The target is the transcription antitermination protein NusB from Alphaproteobacteria, or possibly one domain of it: MKVKRNARLAAVQVIFQYYFSKSDINKIISDFSNLNEDSLKKKKYNSYDKKLFKKIVLGVCNNQNKIKLLIENNLSENWFYERVDPTMRSIISLGVYELSFCENTPHNVIIDEYVSIAGLFFNKTNTGFVNGILDTISKIIRENEGN

The starting binder is an antibody Fv: VH: DVQLQESGPSLVKPSQTLSLTCSVTGDSIKNSRWSWIRKFPGNRLEYMGYVYSNGSTFYNPSLKSRISITRDTSKNQYYLDLNSVTTEDTATYYCANGLFSYWGQGTLVTVSA VL: DIVLTQSPATLSVTPGNSVSLSCRASQSIGQYLHWYQQKSHESPRLLIKFSFIPKSGIPSRFSGSGSGTDFTLSINSVETEDFGMYFCQQSYTKNRTFGGGTKLEIK

The two are predicted to dock like this:
Amino acid sequence: MKVKRNARLAAVQVIFQYYFSKSDINKIISDFSNLNEDSLKKKKYNSYDKKLFKKIVLGVCNNQNKIKLLIENNLSENWFYERVDPTMRSIISLGVYELSFCENTPHNVIIDEYVSIAGLFFNKTNTGFVNGILDTISKIIRENEGN
Amino acid sequence: DVQLQESGPSLVKPSQTLSLTCSVTGDSIKNSRWSWIRKFPGNRLEYMGYVYSNGSTFYNPSLKSRISITRDTSKNQYYLDLNSVTTEDTATYYCANGLFSYWGQGTLVTVSA
Amino acid sequence: DIVLTQSPATLSVTPGNSVSLSCRASQSIGQYLHWYQQKSHESPRLLIKFSFIPKSGIPSRFSGSGSGTDFTLSINSVETEDFGMYFCQQSYTKNRTFGGGTKLEIK
């Protein structure tokens, strides 16, 4: 689904900016929405699911410490959340949010979407890491796979 | 949707074995954990144990060797046997899935002479 | 065994007011703490799993927080259907344990 993938990719960019700038998330969302509307008037940018975008961006921001703890408790012993690349942290945080709060979206769809987005920025080793983390968290909180 | 339903006797005499059945629809008991929980008079909940997809079990140490949880995957049912009951085993018994997202309606079992 | 201590035992509230229910674990359990509601003559109903994740279909006025040993269930603007028993439960160990419960009743 292109409009939902576009929303997720946009959310990665916005969460990345939020982590770095500590600016008001509503201003960042507003600035992004205004820029995207101008591009649509010029027919340069793809449409995106605005409802999904706002939900997952605000969801991560409102739950950032809780999501951080959930990720940290399930990273391998050789990785710490603060050492993860900021773009990768944004991708993982959004994936964990959707796995946690978007029960109607199948876990394999969520994982595939964020691994695909990670592939735009990172090599196969790093996308494999994203896949491993999201798969582990999915099995813990979704109870839908064997052990 | 997943549904669980307890069945079995409502009255058991002391020293007998309490036997209950949980019938599951909407999911296969071949996967995940399937649990028994009981609620005593006075609103105290006690986890009793589970049977897991590979057939292994966990039992609350407080129940020692009195408890057995088994399953029949062909009937999609799992079972509780509690031996040597006393009046202190009077409770409402529930079956539930592994994260307790779905519970049966509960069945009150009274242990009385 | 991990002991979960819930407080207060009883909480009287006027509908429309907000309340917080406490659950304290005898040792760190990370975020492996879950909240249930049980009304008279009903089975327990999962509200919040893993400290902060609401089950699908749970009203947004219910929220959870906490990690380690101290956990809170918050109910913003209590409604008349919210009265009943509330239990916390840990899944950190195989031997799951429950708190003693908090009764939420009309003032």
């Amino acid at each position: 689904m292109k409009v939902k993938r576009n929303a997720r990719l946009a959310a990665v960019q916005v969460i990345f900016q939020y982590y770095f700038s500590k600016s008001d998330i509503n201003k960042i969302i507003s600035d992004f929405s205004n820029l995207n509307e101008d591009s649509l008037k010029k027919k340069k940018y793809n449409s995106y699911d605005k409802k999904l975008f706002k939900k997952i961006v605000l969801g991560v921001c409102n739950n950032q410490n809780k999501i951080k703890l959930l990720i940290e408790n399930n990273l391998s012993e050789n990785w710490f959340y603060e050492r993860v690349d900021p773009t990768m942290r944004s991708i993982i945080s959004l994936g964990v949010y959707e796995l946690s709060f978007c029960e109607n979206t199948p876990h394999n769809v969520i994982i595939d979407e964020y691994v695909s987005i990670a592939g735009l920025f990172f090599n196969k080793t790093n996308t494999g890491f994203v896949n491993g983390i999201l798969d582990t968290i999915s099995k813990i909180i979704r109870e839908n796979e064997g052990n | 949707d997943v549904q669980l339903q307890e069945s079995g006797p409502s009255l058991v005499k002391p020293s007998q074995t309490l036997s209950l059945t949980c019938s599951v629809t909407g999911d296969s008991i071949k996967n995940s954990r399937w649990s028994w929980i009981r609620k005593f008079p006075g609103n105290r909940l006690e986890y009793m144990g589970y049977v897991y997809s590979n057939g292994s079990t966990f039992y609350n140490p407080s129940l020692k060797s009195r408890i057995s949880i088994t399953r029949d995957t062909s009937k999609n049912q799992y079972y509780l046997d509690l031996n040597s009951v006393t009046t202190e085993d009077t409770a409402t018994y529930y079956c539930a899935n592994g994260l307790f997202s779905y519970w049966g309606q509960g069945t009150l079992v009274t242990v009385s002479a | 065994d991990i002991v979960l201590t819930q407080s207060p035992a009883t909480l009287s509230v006027t509908p429309g007011n907000s309340v917080s229910l406490s659950c304290r674990a005898s040792q760190s359990i990370g975020q492996y703490l879950h909240w249930y509601q049980q009304k008279s003559h009903e089975s327990p109903r999962l509200l919040i799993k893993f400290s902060f994740i609401p089950k699908s279909g749970i009203p947004s006025r219910f929220s959870g927080s906490g990690s380690g040993t101290d956990f809170t269930l918050s109910i913003n603007s209590v409604e008349t259907e919210d009265f009943g028993m509330y239990f916390c439960q840990q899944s950190y160990t195989k031997n799951r344990t429950f708190g003693g419960g908090t009764k939420l009743e009309i003032k």

The prefixes H: and L: mark the binder's heavy and light chains, and unprefixed residues belong to the target. Numbering runs sequentially along each chain, not by an antibody convention. All structures and binding changes here come from computational modelling, not measurement.

The site is largely helical, taking in residues from N63 to N74, S100, F101, I140 and I141, with loops supplying E103 and the C-terminal tail. The starting design, our first parent, meets it mainly through the light chain, while CDR-H3 reaches E143.

## Variant 1: L:Q31E

In CDR-L1, L:Q31 hydrogen-bonds to the backbone of K66 and L70 and rests against L69. Against the target, the L:Q31E form is predicted to perform far worse than the parent.

No reliable pose emerges. Glutamate keeps glutamine's shape but cannot donate hydrogen bonds, so it probably brings an unpaired charge up to backbone carbonyls that need a donor.

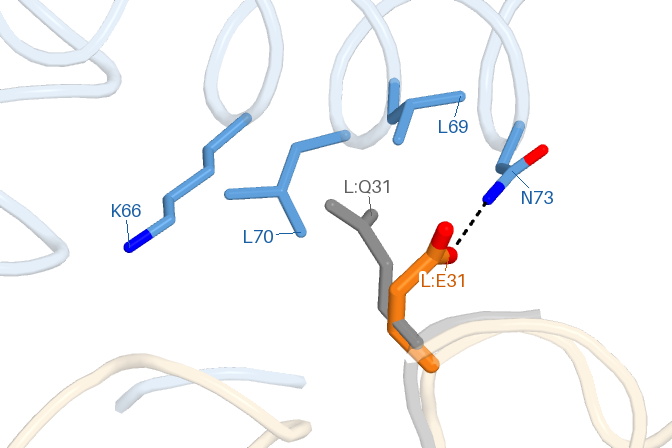
L:Q31E beside K66, L69, L70 and N73, with the old side chain gray, the new one orange and target residues blue. Only one of the repeated predictions is pictured each time, with dashes for its possible hydrogen bonds; some don't hold up in repeat predictions, and the text doesn't count them.

## Variant 2: H:Y52R and L:F50M

H:Y52, in CDR-H2, grazes G146 and N147, while L:F50, in CDR-L2, lies against I140 and I141. The predicted consequence of H:Y52R and L:F50M for complex formation is little or no difference.

The arginine brushes E145, the methionine covers the same isoleucines, and H:L99 loses its backbone hydrogen bond to E143. The greasy patch seems to accept a nonaromatic hydrophobic partner, although the two mutations could offset each other. The parent is kept.

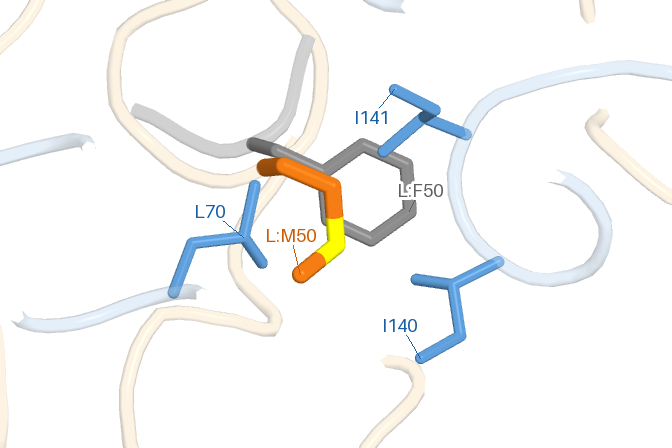
L:F50M with L70, I140 and I141.

## Variant 3: H:L99M

H:L99, in CDR-H3, presses against E143 and hydrogen-bonds to it through its own backbone. The H:L99M variant's predicted affinity sinks far below the parent's.

The model cannot place this binder with confidence. Methionine has the same backbone groups, so leucine's branched shape may matter for seating the loop, but the contacts do not explain so large a loss.

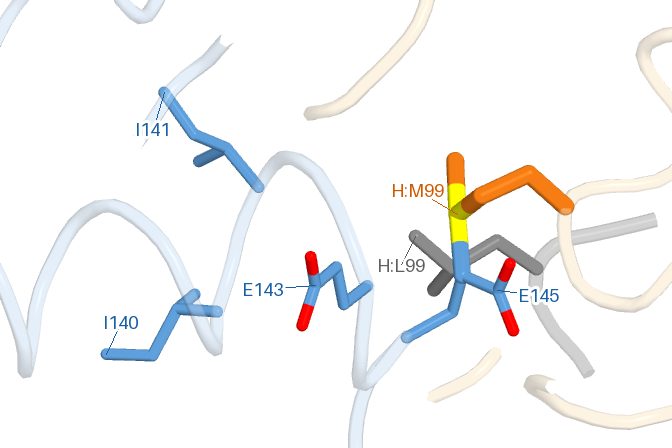
H:L99M near I140, I141, E143 and E145.

## Variant 4: L:K55R

L:K55, in CDR-L2, makes only glancing contact with E103. The L:K55R form is expected to perform on a par with the parent.

Arginine's contact with E103 is just as faint. Both residues offer a flexible positive charge, which probably makes them interchangeable here. The lysine stays.

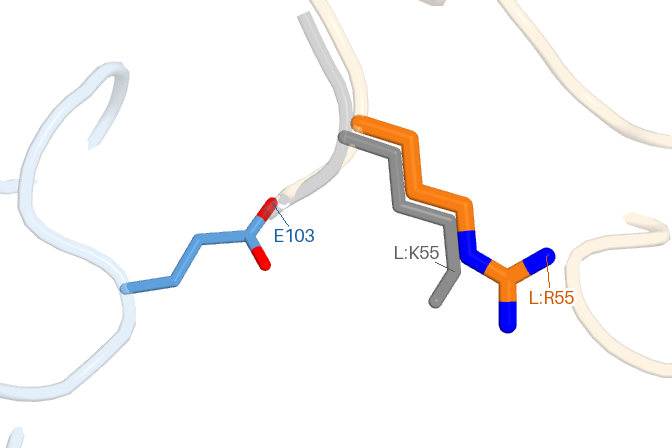
L:K55R next to E103.

## Variant 5: H:S101A

The hydroxyl of H:S101, in CDR-H3, hydrogen-bonds to E143. Removing it with H:S101A makes essentially no difference to modelled complex formation.

Alanine has no lasting target contact, and the H:L99 backbone bond to E143 also disappears. These bonds appear to be worth little, perhaps because water can satisfy the glutamate equally well. The serine is retained.

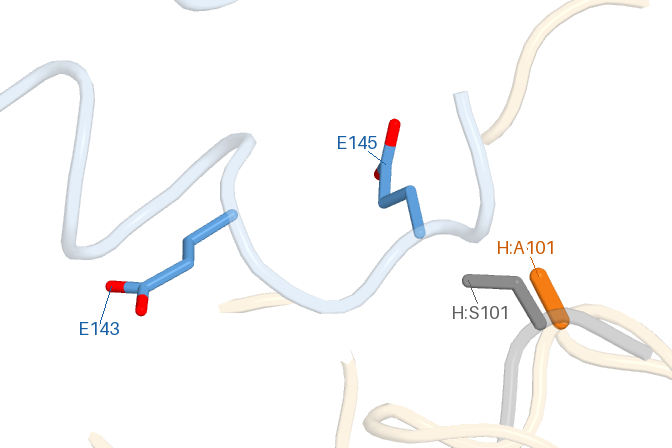
H:S101A with E143 and E145.

## Variant 6: H:N97S, H:L99I, H:S101F and L:F52I

H:N97S, H:L99I and H:S101F alter the CDR-H3 residues that respectively skim, press against and hydrogen-bond to E143. L:F52I replaces a CDR-L2 ring lying against N63, K66 and F101. Predicted affinity falls far below the parent's.

There is no dependable pose. Reshaping H:L99, already costly in variant 3, and removing the ring are both plausible causes, but neither is isolated.

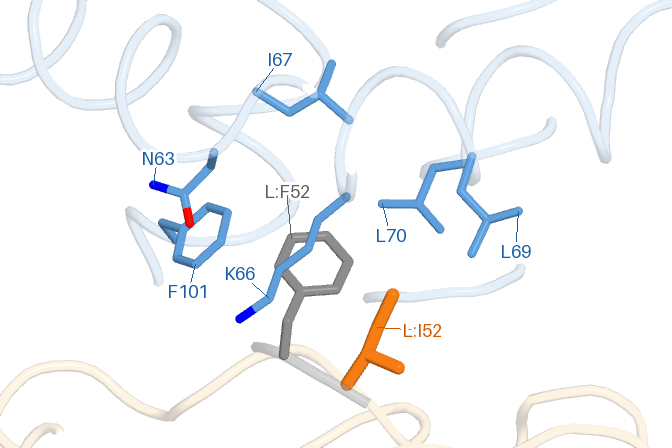
L:F52I among N63, K66, I67, L69, L70 and F101.

## Variant 7: L:Y32R

L:Y32, in CDR-L1, only brushes N74 and I140. Against the target, the L:Y32R form is predicted to outperform the parent.

The arginine hydrogen-bonds to N74. Its long side chain and donor-rich guanidinium group probably turn a loose contact into a specific one. This variant becomes the parent.

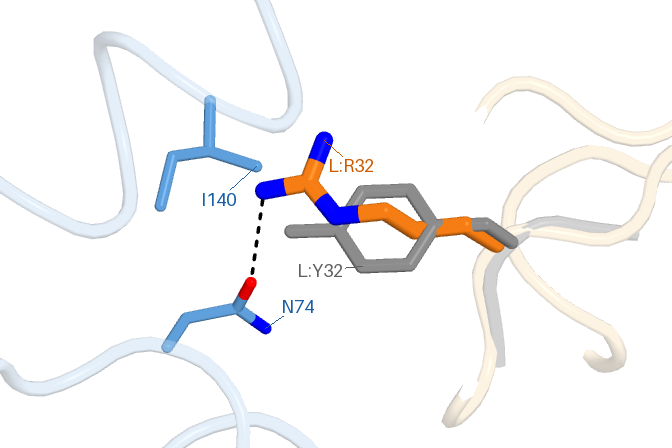
L:Y32R with N74 and I140.

## Variant 8: L:R32N, L:F50N, L:K55L and L:S56M

L:R32N shortens the partner of N74, and L:F50N puts a polar group where a ring covers I140 and I141. L:K55L and L:S56M change CDR-L2 beside E103, which the lysine grazes and the serine contacts and binds through its backbone. The predicted consequence is a large loss in complex formation.

The complex is no longer modelled convincingly. Asparagine may be too short for N74 and too polar for the isoleucines, though any of these mutations could contribute.

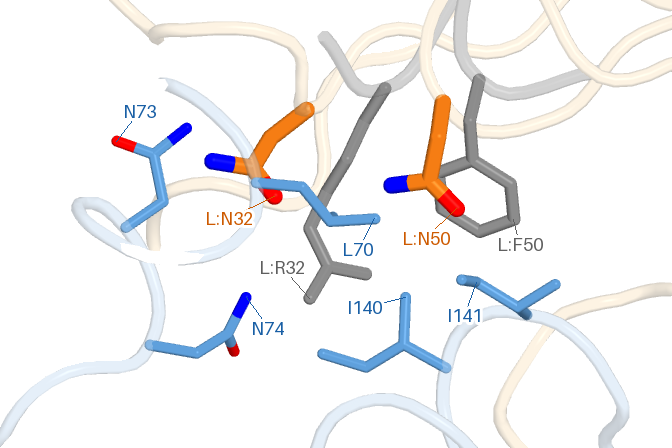
L:F50N and L:R32N near L70, N73, N74, I140 and I141.

## Variant 9: H:S101R and L:F52V

In the current parent, H:S101 has no persistent target contact, and L:F52 sits against K66, L70 and F101. With H:S101R and L:F52V, expected affinity drops far below the parent's.

No trustworthy pose is found. Valine probably cannot fill the ring's space, but a bulky arginine might also disturb CDR-H3.

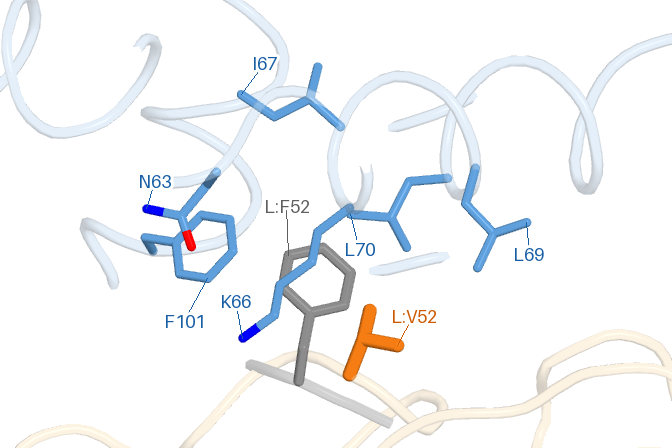
L:F52V with N63, K66, I67, L69, L70 and F101.

## Variant 10: L:R32K

L:R32K keeps the positive charge on the residue that hydrogen-bonds to N74. This form is predicted to perform worse than the parent.

Lysine only grazes N74, and the hydrogen bond is gone. Charge alone thus seems insufficient, and arginine's reach and spread of donors are the likely advantage.

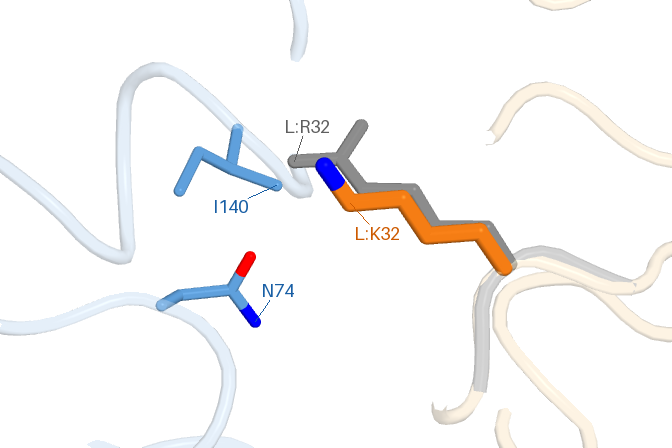
L:R32K beside N74 and I140.

## Variant 11: H:N54D, L:G30Q, L:P54R and L:Y92F

L:G30Q adds a side chain where CDR-L1 skims N73, and L:P54R replaces a CDR-L2 proline resting on F101. H:N54D (CDR-H2) and L:Y92F (CDR-L3) change residues without stable target contacts. The modelled consequence for complex formation is a gain.

L:Q30 now lies against N73, while H:D54 and L:F92 stay clear of the target. L:R54 only brushes F101, but L:I53 gains contact with that ring and L:F52 with N63. The added packing may explain the gain, though no single mutation can be credited. All four pass into the new parent.

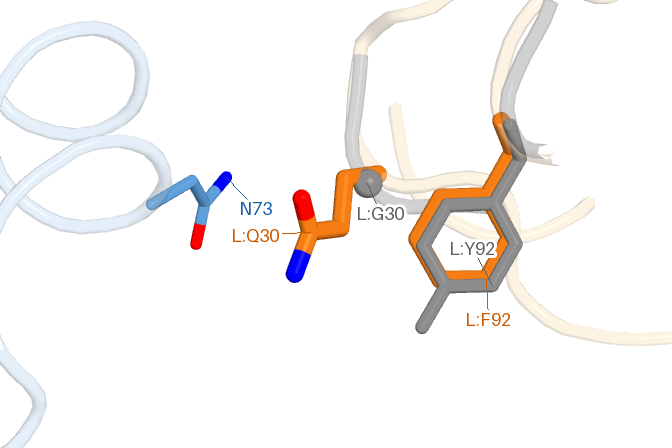
L:G30Q and L:Y92F, shown with N73.

## Variant 12: H:K30T and H:S32G

H:K30T and H:S32G alter CDR-H1 residues that have no consistent contact with the target. The variant's predicted affinity rises above the parent's.

H:T30 remains out of contact and H:G32 just reaches E143, so the main changes lie elsewhere. H:R33 gains a hydrogen bond to the G146 backbone, H:Y50 to N147, and H:Y52 to the E145 backbone, while H:L99 loses a contact with R142. Smaller side chains or glycine's flexibility may let the heavy chain settle against the tail. Both mutations are carried forward.

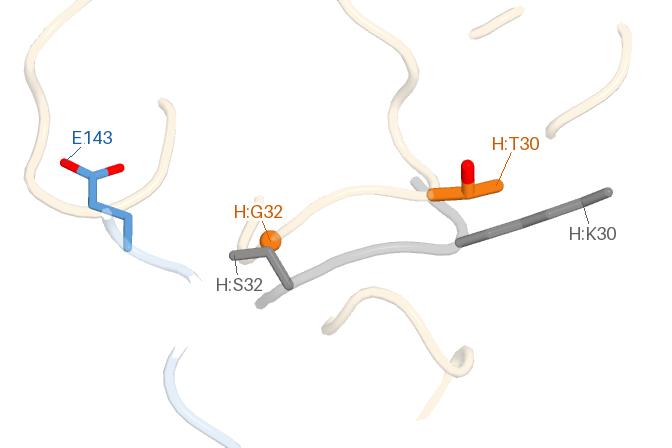
H:S32G and H:K30T, shown with E143.

## Variant 13: H:R33E and L:K94Q

H:R33, in CDR-H1, hydrogen-bonds to the backbone of E145 and G146, and L:K94, in CDR-L3, lightly touches N147. With H:R33E and L:K94Q, the binder is expected to perform far worse than the parent.

The pose becomes uncertain. Replacing a donor with a negative charge beside an acidic tail is the likelier cause, although L:K94Q also removes a positive charge.

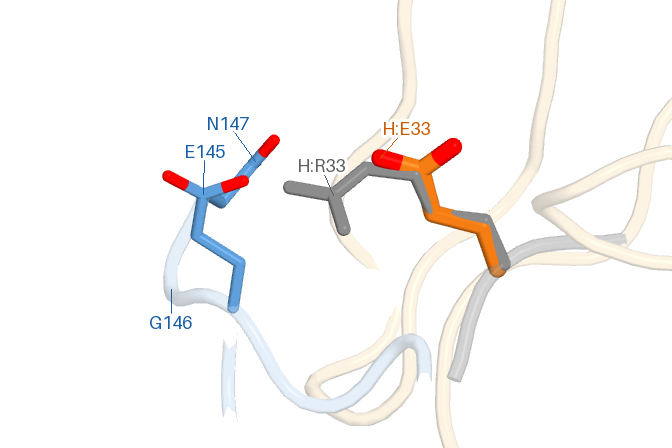
H:R33E laid onto the parent's pose, with E145, G146 and N147.

## Variant 14: H:Y52T, H:S56W, L:F52Y and L:I53M

In CDR-H2, H:Y52 binds the E145 backbone and covers G146 and N147, while H:S56 hydrogen-bonds to N147. In CDR-L2, L:F52 contacts N63, K66, I67 and F101, and L:I53 contacts S100 and F101. Together, H:Y52T, H:S56W, L:F52Y and L:I53M bring a large predicted loss in complex formation.

No credible arrangement results. Threonine lacks tyrosine's reach, tryptophan may crowd N147, and the light-chain mutations may upset the fit around F101. Their effects cannot be separated.

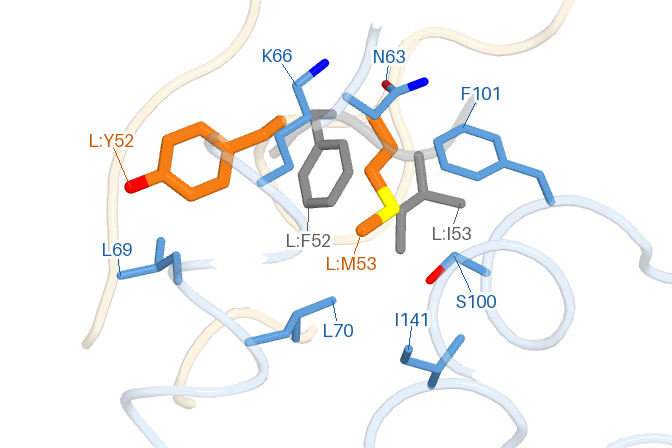
L:F52Y and L:I53M among N63, K66, L69, L70, S100, F101 and I141.

## Variant 15: L:R32L

In this parent, L:R32 forms a salt bridge with E145 as well as its hydrogen bond to N74. The L:R32L variant's computed affinity sinks far below the parent's.

The model finds no secure pose. Leucine can make neither interaction, which supports the inference that this position needs a long, charged donor.

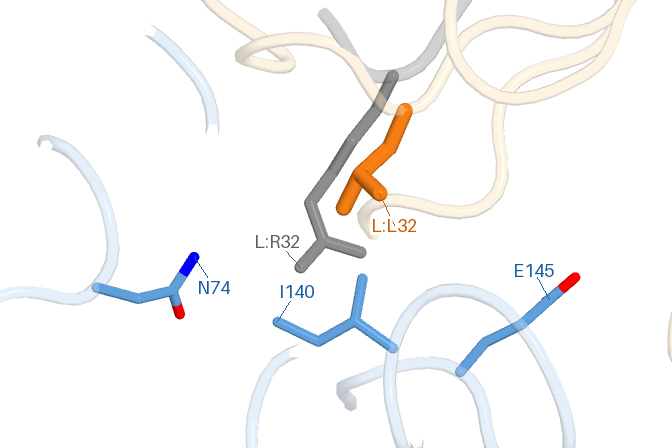
L:R32L with N74, I140 and E145.

## Variant 16: H:D54N, L:F52W, L:R54P and L:T93K

L:F52W enlarges the ring contacting N63, K66, I67 and F101. L:R54P restores proline where arginine skims F101, and H:D54N and L:T93K (CDR-L3) change residues with no regular target contact. This form is predicted to perform far worse than the parent.

Tryptophan keeps the ring's contacts except I67. Proline again rests on F101, but L:I53 loses it. H:R33 loses its bond to the E145 backbone, L:K49 regains a salt bridge to E103, and H:N54 and L:K93 stay clear. The larger ring may fit poorly, but the two reversions could also undo part of variant 11's gain.

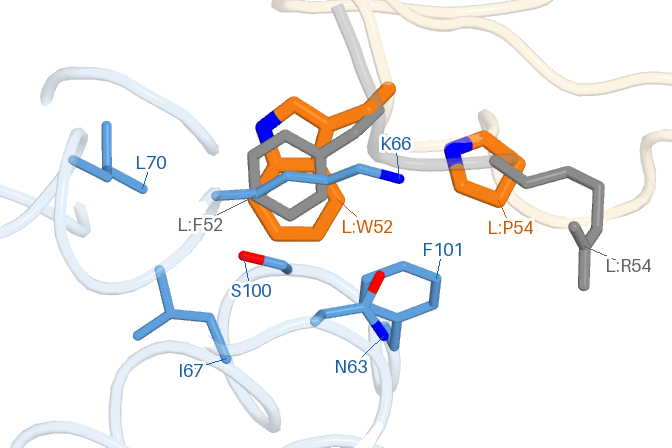
L:F52W and L:R54P near N63, K66, I67, L70, S100 and F101.

## Variant 17: H:R33M and L:F52L

H:R33M removes the donor to the E145 and G146 backbone, and L:F52L removes the ring between N63, K66, I67 and F101. The predicted consequence for complex formation is a large loss.

The binder cannot be positioned reliably. Methionine cannot replace arginine's hydrogen bonds, and leucine offers less flat surface than phenylalanine, so either mutation could be responsible.

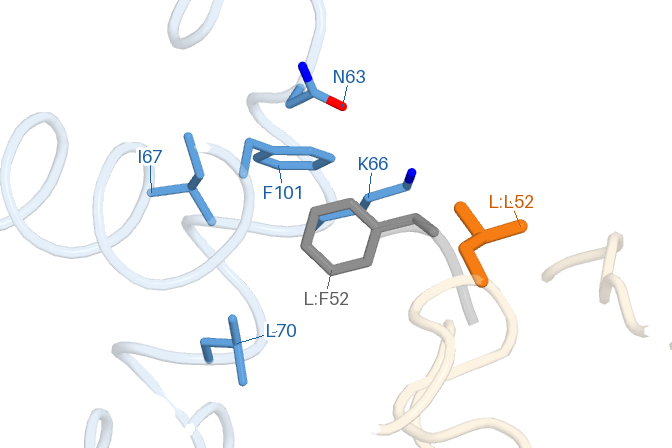
L:F52L with N63, K66, I67, L70 and F101.

## What the target wants

The best design is variant 12, which carries H:K30T, H:S32G, H:N54D, L:G30Q, L:Y32R, L:P54R and L:Y92F. It is predicted to bind far better than the starting design, with a confidently modelled interface.

Its sequence is: VH: DVQLQESGPSLVKPSQTLSLTCSVTGDSITNGRWSWIRKFPGNRLEYMGYVYSDGSTFYNPSLKSRISITRDTSKNQYYLDLNSVTTEDTATYYCANGLFSYWGQGTLVTVSA VL: DIVLTQSPATLSVTPGNSVSLSCRASQSIQQRLHWYQQKSHESPRLLIKFSFIRKSGIPSRFSGSGSGTDFTLSINSVETEDFGMYFCQQSFTKNRTFGGGTKLEIK

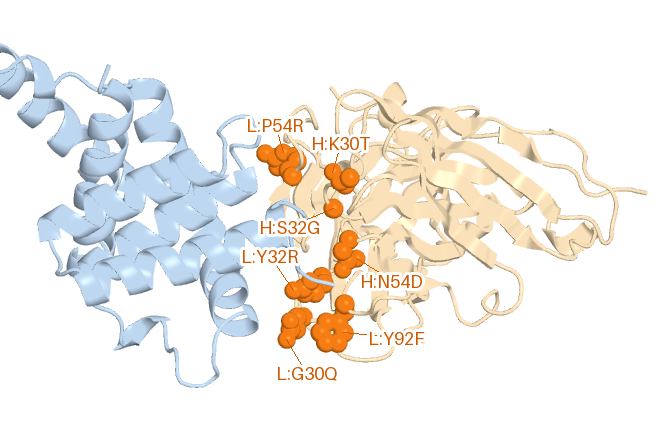
The whole final complex, with the target pale blue, the binder pale orange and side chains that differ from the start as orange spheres.

The predictions favor hydrogen-bond donors in CDR-L1: glutamine at L:31 for the K66 and L70 backbone, and arginine at L:32 for N74 and E145. Single mutations support both, with even lysine falling short at L:32. Beside them, L:Q30 adds contact with N73.

In CDR-L2, they favor a hydrophobic side chain at L:50 over I140 and I141, and phenylalanine at L:52, working with L:I53 around F101. Every variant replacing L:F52 fares much worse, though always with other mutations present. Nearby, framework L:K49 binds the I141 backbone, and L:K55 and L:S56 engage E103.

At the tail, the predictions favor leucine at H:99 against E143, with H:R33, H:Y50, H:Y52 and H:S56 hydrogen-bonding along E145 to N147. Threonine at H:30 and glycine at H:32 help as a pair, apparently indirectly, whereas the H:S101 hydroxyl seems dispensable.

The changes to avoid, according to the predictions, are a negative charge at L:31, a shorter or nonpolar side chain at L:32 and methionine at H:99. With less certainty, they also argue against giving up arginine at H:33 or altering the ring at L:52.